Substitutions in a minibinder designed against a DUF4180 domain-containing protein

The target was a DUF4180 domain-containing protein from an Anaerolineales bacterium, and the sequence used may represent a single domain. Its site comprised a helix bearing several hydrophobic side chains, together with neighbouring strands and largely polar loops. The binder was a helical protein of 84 residues. Binding was never measured; all structures and outcomes described here were computed predictions.

Target sequence: MTQEKSNKHRFETPHRVLVVNRGSLLDEGVIRLISSNDDLDVSTVDFENEEVLFNDIVSRLPEVVVMGQNGGVRFDRLYELLTSFSTLEKLRMIIFHSNENSVDIFSKKCSNMTQCADFVQLVQGGD

Starting binder sequence: SEERRRIRKEDLKLLQGILAAGAVEEIDKGSDKEEFEKLIEKHASKYTIFFIIFRHYLFDNGYKGKIYKYLLDKVAELEKLLAQ

Backbone model:
Amino acid sequence: MTQEKSNKHRFETPHRVLVVNRGSLLDEGVIRLISSNDDLDVSTVDFENEEVLFNDIVSRLPEVVVMGQNGGVRFDRLYELLTSFSTLEKLRMIIFHSNENSVDIFSKKCSNMTQCADFVQLVQGGD
Amino acid sequence: SEERRRIRKEDLKLLQGILAAGAVEEIDKGSDKEEFEKLIEKHASKYTIFFIIFRHYLFDNGYKGKIYKYLLDKVAELEKLLAQ
């Protein structure tokens, strides 16, 4: 099981992950946790403000952005703006919380309706 | 610096809550990975995000029985920084 997956993965480009470091303990832990995974190409930026964060993402074009919750950032609006660029339309943003057992995941999934078997199934929560 | 101070206060509050819940002392008693995971699941409703994020470090560094002291040292460090 693991040997088969490990061999095939070594021929593919690692997934590009940008971790936004606000300087918290959990930020340090997240960086250490995901940097130990060979399938991920992890880089970090220091958090300054939403404008700098926007520019960091646009300049680096990551597949995934990981950040802790920050009250000074409208993540829904930031994600909508970033994904309006074709180079970032498949961006995923993962926001973790220090005081909750949850993460917020921002992502888009687009389906060709000629490939969907049943629109009602999509409404009901089908993939 | 005001943002940095706010983040340090959030870290301190998190660690103090974890220590006050008594979960770490029970998790420190775990003898292997399976028991460690069971203890994490037992406390999932309180501080699971911390233990999920730090589980790799805590388990692989062999600090069995020493997690509590490590966290107390971190609290002391944060309190010193916030006193400045």

In helix 1 of the starting binder, I7 lay against target R22 and S24, L14 against target L26, and L15 against target L25. Binder D11 met target S24 and L25. In helix 4, binder I53, F54 and H56 together covered target L25, L26, G29, V30 and L33, while T48 in the preceding loop rested on target N101. Each round made one substitution in the best binder so far, termed the incumbent.

Round 1. In silico, the affinity of the D11->E variant declined relative to the incumbent. Binder D11, in helix 1, had contacted target S24 and L25 and hydrogen-bonded to the L25 backbone. Glutamate preserved these interactions, but binder L14 lost its contact with target L26. Accommodating the longer side chain may have displaced the next turn of the helix. D11 was retained.

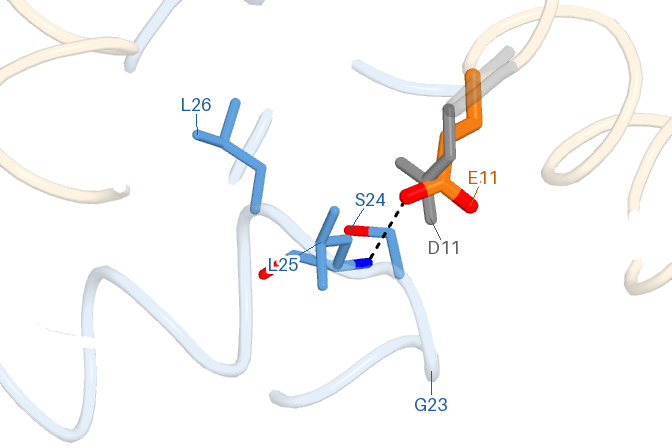
Binder D11->E near target G23, S24, L25 and L26, with the old side chain in gray, the new one in orange and target residues in blue. Only one of the repeated predictions is pictured each time, with dashes for its possible hydrogen bonds; some don't hold up in repeat predictions, and the text doesn't count them.

Round 2. As modelled, I49->V was a non-event for binding. Binder I49, in helix 4, had only grazed target H97, S98, E100 and N101, whereas the smaller valine settled against N101. Binder K46 gained a backbone-to-backbone hydrogen bond with target E100, and binder Y47 met target N99. These additions brought no net advantage, and the incumbent stood.

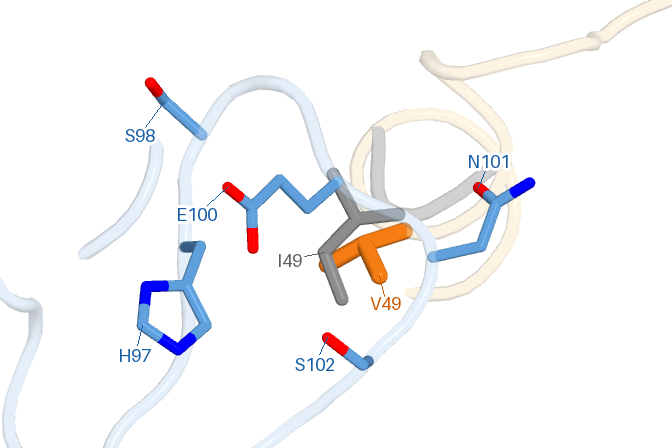
Binder I49->V beside target H97, S98, E100, N101 and S102.

Round 3. For A44->V, predicted binding stayed put. Alanine and valine at this position in binder helix 3 both made only marginal contact with target N101, so the added methyl groups apparently had little to engage. The substitution was not kept.

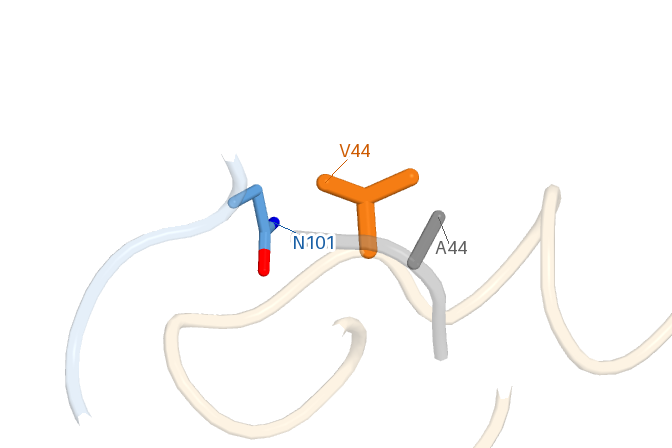
Binder A44->V with target N101.

Round 4. The computed affinity of the L14->I variant fell below that of the incumbent. Leucine in binder helix 1 had rested against target L26; isoleucine gave up that contact and merely brushed target S98, although binder K74 gained contact with target L25. Moving the side-chain branch closer to the backbone probably spoiled the fit, despite the similar hydrophobicity. L14 was retained.

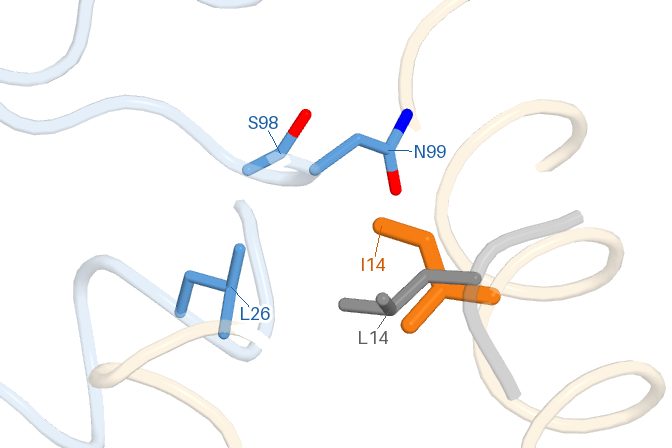
Binder L14->I near target L26, S98 and N99.

Round 5. Judged by the prediction, D11->Y was a large loss for binding. The variant could not be placed reliably on the target, so its contacts could not be interpreted. Taken with round 1, this suggested that the space beside target S24 and the L25 backbone suited a short hydrogen-bond acceptor better than a longer or bulkier one. The binder kept D11.

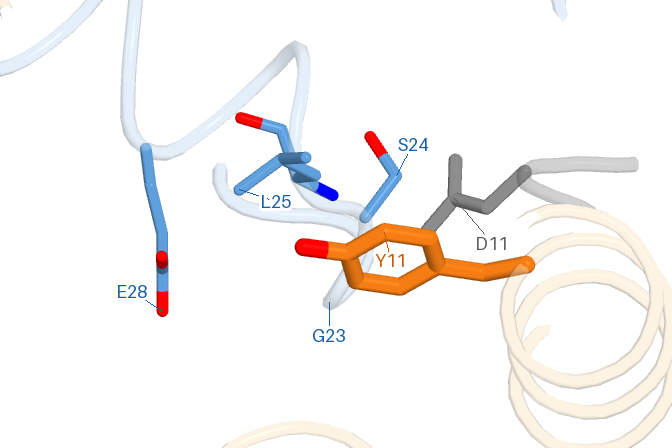
Binder D11->Y with target G23, S24, L25 and E28.

Round 6. With L15->V, predicted binding went up. Leucine in binder helix 1 had lain against target L25, which the shorter valine scarcely reached, while K74 of binder helix 5 came into contact with L25. Trimming position 15 may have let the surrounding helices seat more comfortably around this target leucine. The K74 contact was no guarantee of improvement, having also appeared in round 4. The V15 variant became the incumbent.

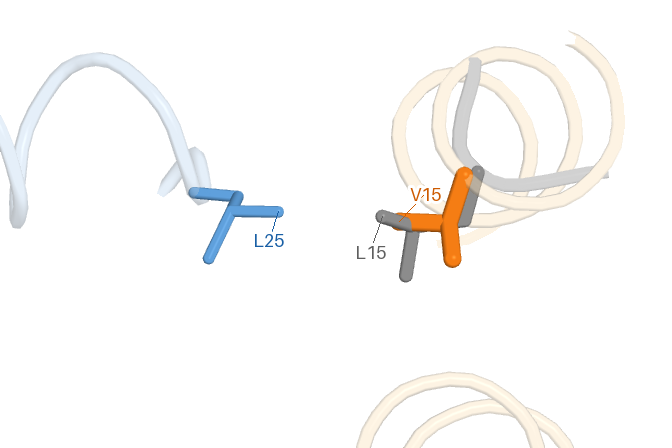
Binder L15->V beside target L25.

Round 7. In silico, the affinity of the E3->R variant dropped far below that of the incumbent. Binder E3, near the start of helix 1, had only skimmed target G71 and G72, and the arginine variant yielded no dependable binding arrangement. Such slight contacts did not explain so large an effect, although reversing the charge near binder R4, R5 and R6 may have contributed. E3 was retained.

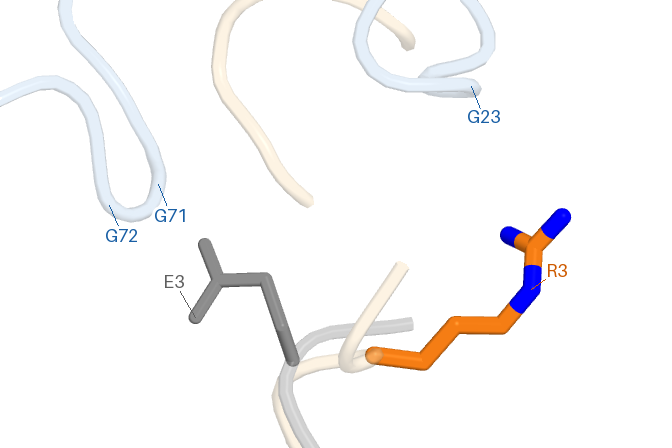
Binder E3->R, overlaid on the earlier design's pose, with target G23, G71 and G72.

Round 8. As modelled, F51->Q was a gain for binding. Neither residue at this position in binder helix 4 had a persistent target contact, but the binder shifted on the site. Binder E10 formed a salt bridge with target R22, binder K13 met target N99, and binder F50 met target F96. In exchange, binder L14 and F54 parted from target S98 and L26, respectively, and binder S45 lost a backbone hydrogen bond to target N101. The benefit therefore seemed indirect, perhaps because removing a bulky ring let the helices settle differently. Q51 was carried forward with V15.

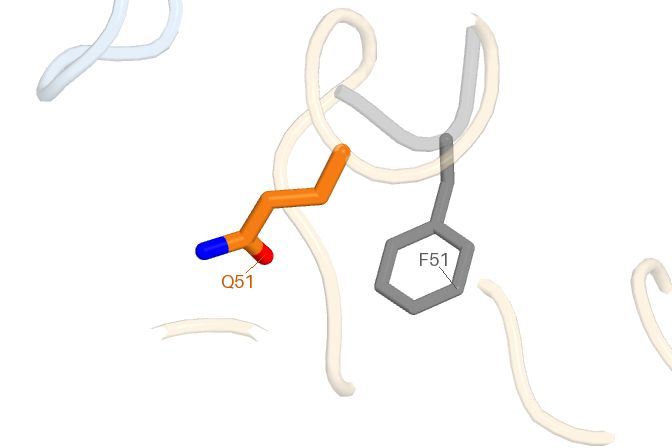
Binder F51->Q, with no target residue close enough to be drawn.

Round 9. For D60->E, predicted binding was essentially unchanged. Aspartate in binder helix 4 already contacted target R32, and the longer glutamate added a salt bridge to it. The costs of desolvating the charges and ordering a more flexible side chain may have offset the attraction. D60 remained in place.

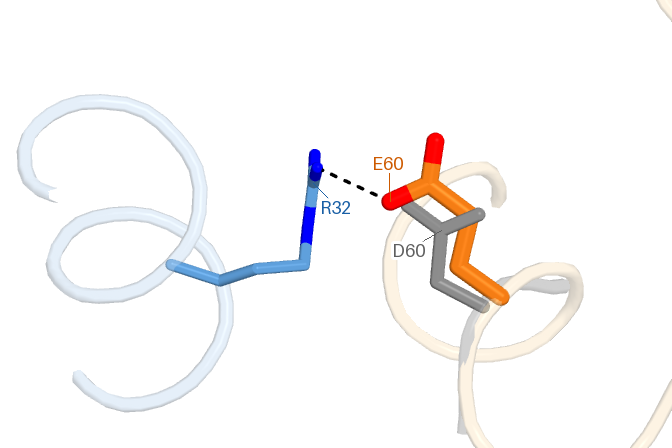
Binder D60->E beside target R32.

Round 10. The computed affinity of the I7->Y variant declined relative to the incumbent. Isoleucine in binder helix 1 had sat against target S24, whereas tyrosine lay against target R22 and N70. Elsewhere, binder T48 lost contact with target N101, and binder F50 with target H97. The large ring may have levered the binder away from the target's strands. I7 was retained.

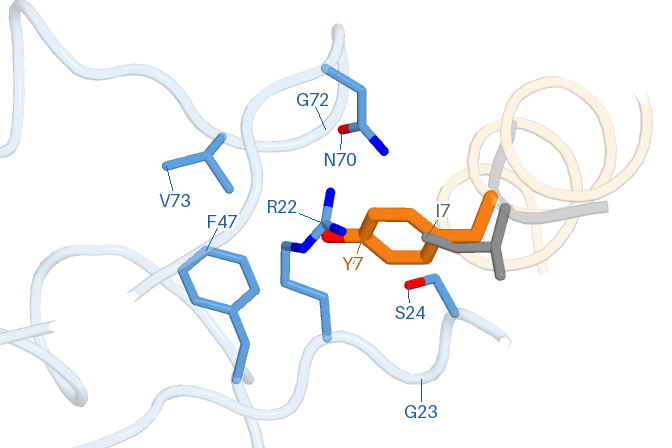
Binder I7->Y among target residues including R22, S24, F47 and N70.

Round 11. Tried again with Q51 present, E3->R was judged neutral for predicted binding. Binder E3 by now hydrogen-bonded to target N70; arginine instead bonded to the backbone of target R22 and lay against target F47. Binder R6 and I7 gained contact with target G71, but binder K13 left target N99, and binder T48 and I49 left target N101. These changes appeared to cancel, and the contrast with round 7 suggested that tolerance of arginine depended on how the binder sat. The incumbent stood.

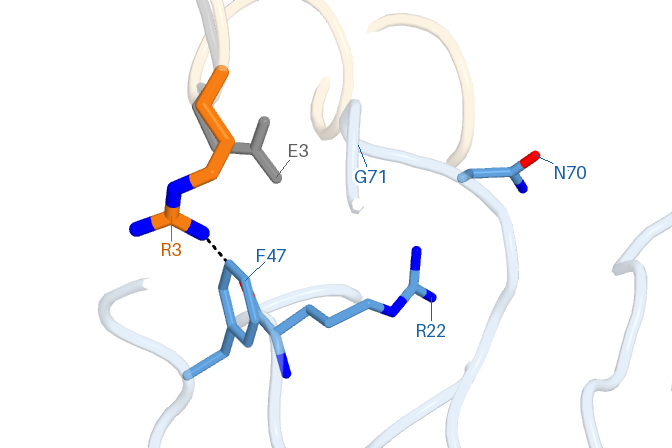
Binder E3->R near target R22, F47, N70 and G71.

Round 12. With D60->G, predicted binding went down. Glycine gave up the contact that aspartate had made with target R32, and its flexibility may also have destabilized binder helix 4. Together with round 9, this suggested that an acidic side chain of either length was useful opposite the arginine. D60 was retained.

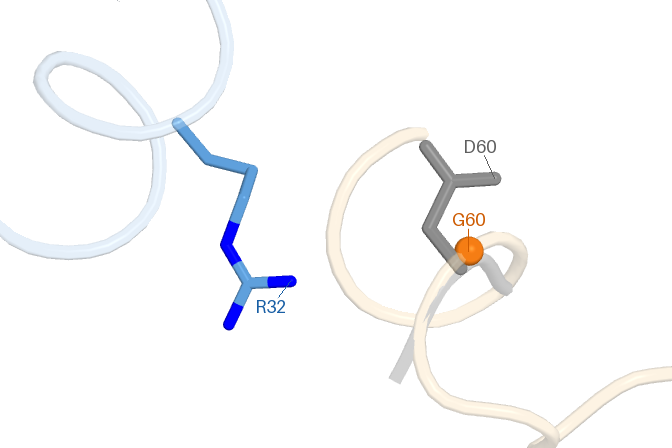
Binder D60->G with target R32.

Round 13. In silico, the affinity of the N61->E variant was on par with that of the incumbent. Asparagine in this binder loop had leaned on target R32, and glutamate formed a salt bridge with it. As in round 9, a new ion pair with R32 brought no evident benefit, possibly because water competed for both charges. The substitution was not kept.

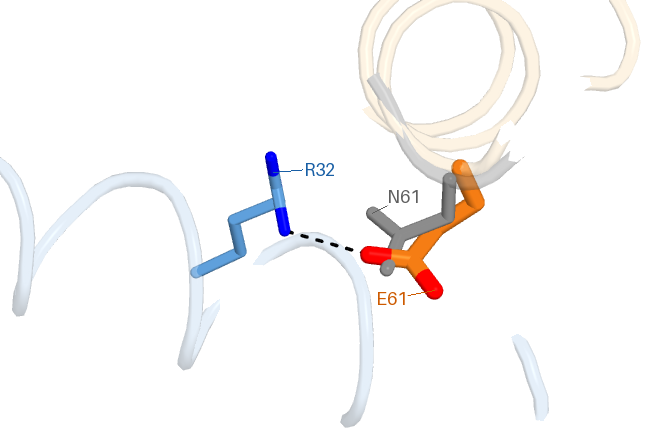
Binder N61->E beside target R32.

Round 14. Judged by the prediction, H56->D was a gain for binding. Histidine in binder helix 4 had touched target L33 in the starting design, but it had no consistent target contact by this stage, and neither did aspartate. Binder F50 gained contact with target N101, and binder I53 with target L26. The substitution may thus have helped helix 4 sit closer to the site, although the contacts did not reveal how. D56 joined V15 and Q51 in the incumbent.

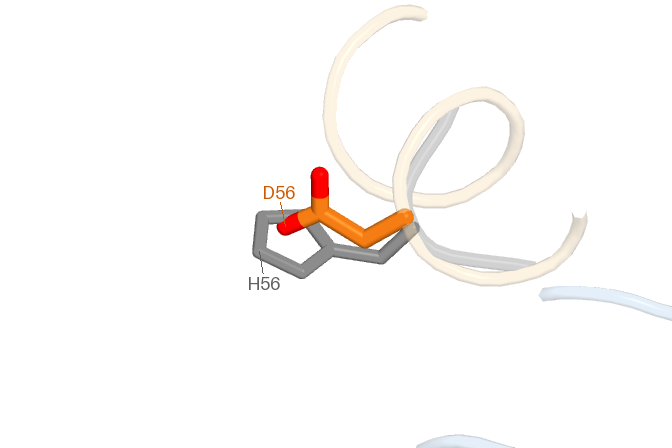
Binder H56->D, with no target residue near enough to be shown.

Round 15. For D32->N, predicted binding held steady. This binder loop position had no lasting contact with the target as either acid or amide, consistent with its charge mattering little to the interface. The incumbent was unchanged.

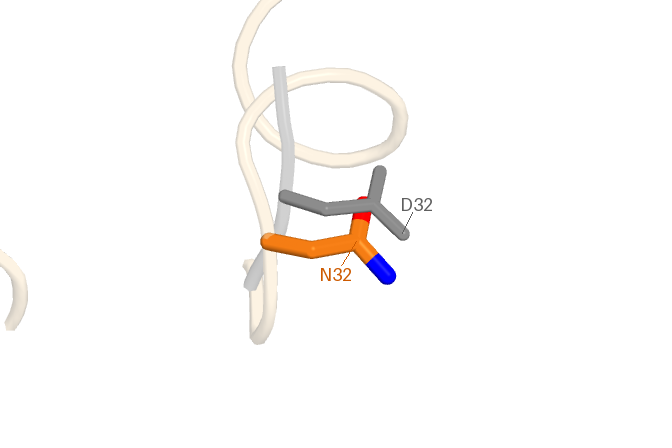
Binder D32->N, with no target residue within drawing distance.

Round 16. When L14->I was repeated on the current incumbent, computed affinity fell sharply. This time isoleucine preserved leucine's contact with target L26 and also met target S98. Binder K13 lost contact with target N99, while binder D60 gained a salt bridge with target R32. The contacts did not account for the size of the decline. As in round 4, a β-branched residue may have fitted this part of binder helix 1 poorly, and leucine was kept.

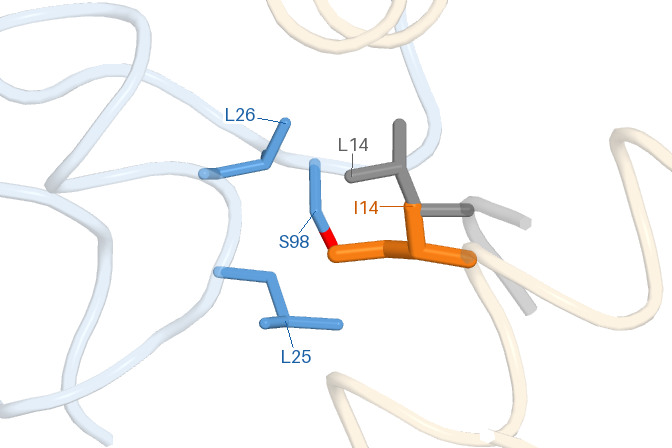
Binder L14->I near target L25, L26 and S98.

Round 17. As modelled, E10->D was a loss for binding. Glutamate in binder helix 1 had formed a salt bridge with target R22, whereas aspartate rested against target N70. Binder I53 also lost contact with target L26. Because the charge was conserved, the likely cause was the shorter reach of aspartate. E10 was retained.

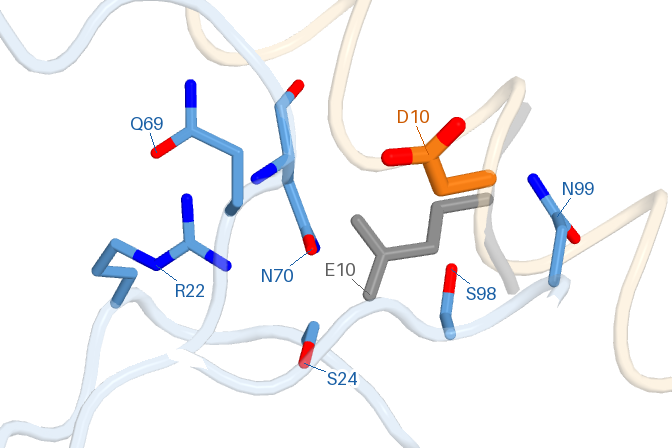
Binder E10->D among target residues including R22, S24, Q69 and N70.

The best design overall was the incumbent from round 14, carrying L15->V, F51->Q and H56->D. Its predicted binding was far better than that of the starting design, and its interface was modelled with confidence.

Final binder sequence: SEERRRIRKEDLKLVQGILAAGAVEEIDKGSDKEEFEKLIEKHASKYTIFQIIFRDYLFDNGYKGKIYKYLLDKVAELEKLLAQ

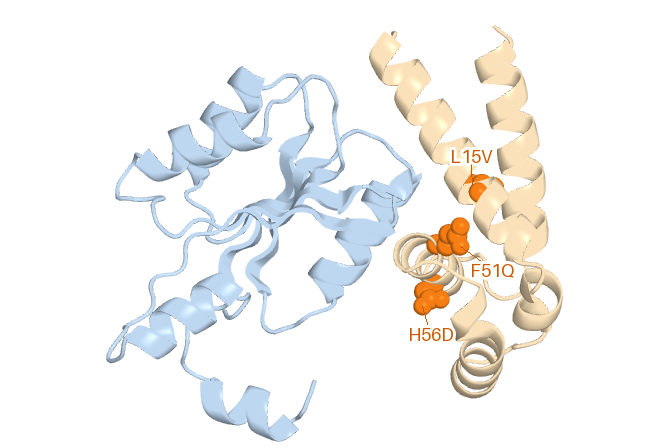
The whole final complex, with the target in pale blue, the binder in pale orange and side chains that differ from the start as orange spheres.

Overall, the predictions favored a binder that covered the target's hydrophobic helix with nonpolar side chains. Binder L14 met target L26, binder I53 spanned target L26, G29, V30 and L33, and binder F54 lay with K74 against target L25. The aromatic binder F50 bridged target L26 and the region from F96 to S102, while binder Y57 lay along target E28, G29 and R32 and hydrogen-bonded to E28. Of these positions only 14 was varied, and leucine was preferred to isoleucine both times.

Around this centre, the predictions favored side chains of matching length and polarity: a short aspartate at binder position 11 for the target L25 backbone, a longer glutamate at 10 for target R22, isoleucine rather than tyrosine at 7 beside target S24, and either acid at 60 near target R32. Binder E3 and K13 contacted target N70 and N99, respectively, and binder T48 and I49 engaged target N101.

The predicted gains came from a smaller residue at binder position 15 and from glutamine at 51 and aspartate at 56, all with little or no direct target contact. The predictions argued against enlarging binder positions 7 or 11, placing isoleucine at 14, shortening E10 or putting glycine at 60. Arginine at binder position 3 was at best neutral, and additional salt bridges to target R32 offered no predicted advantage.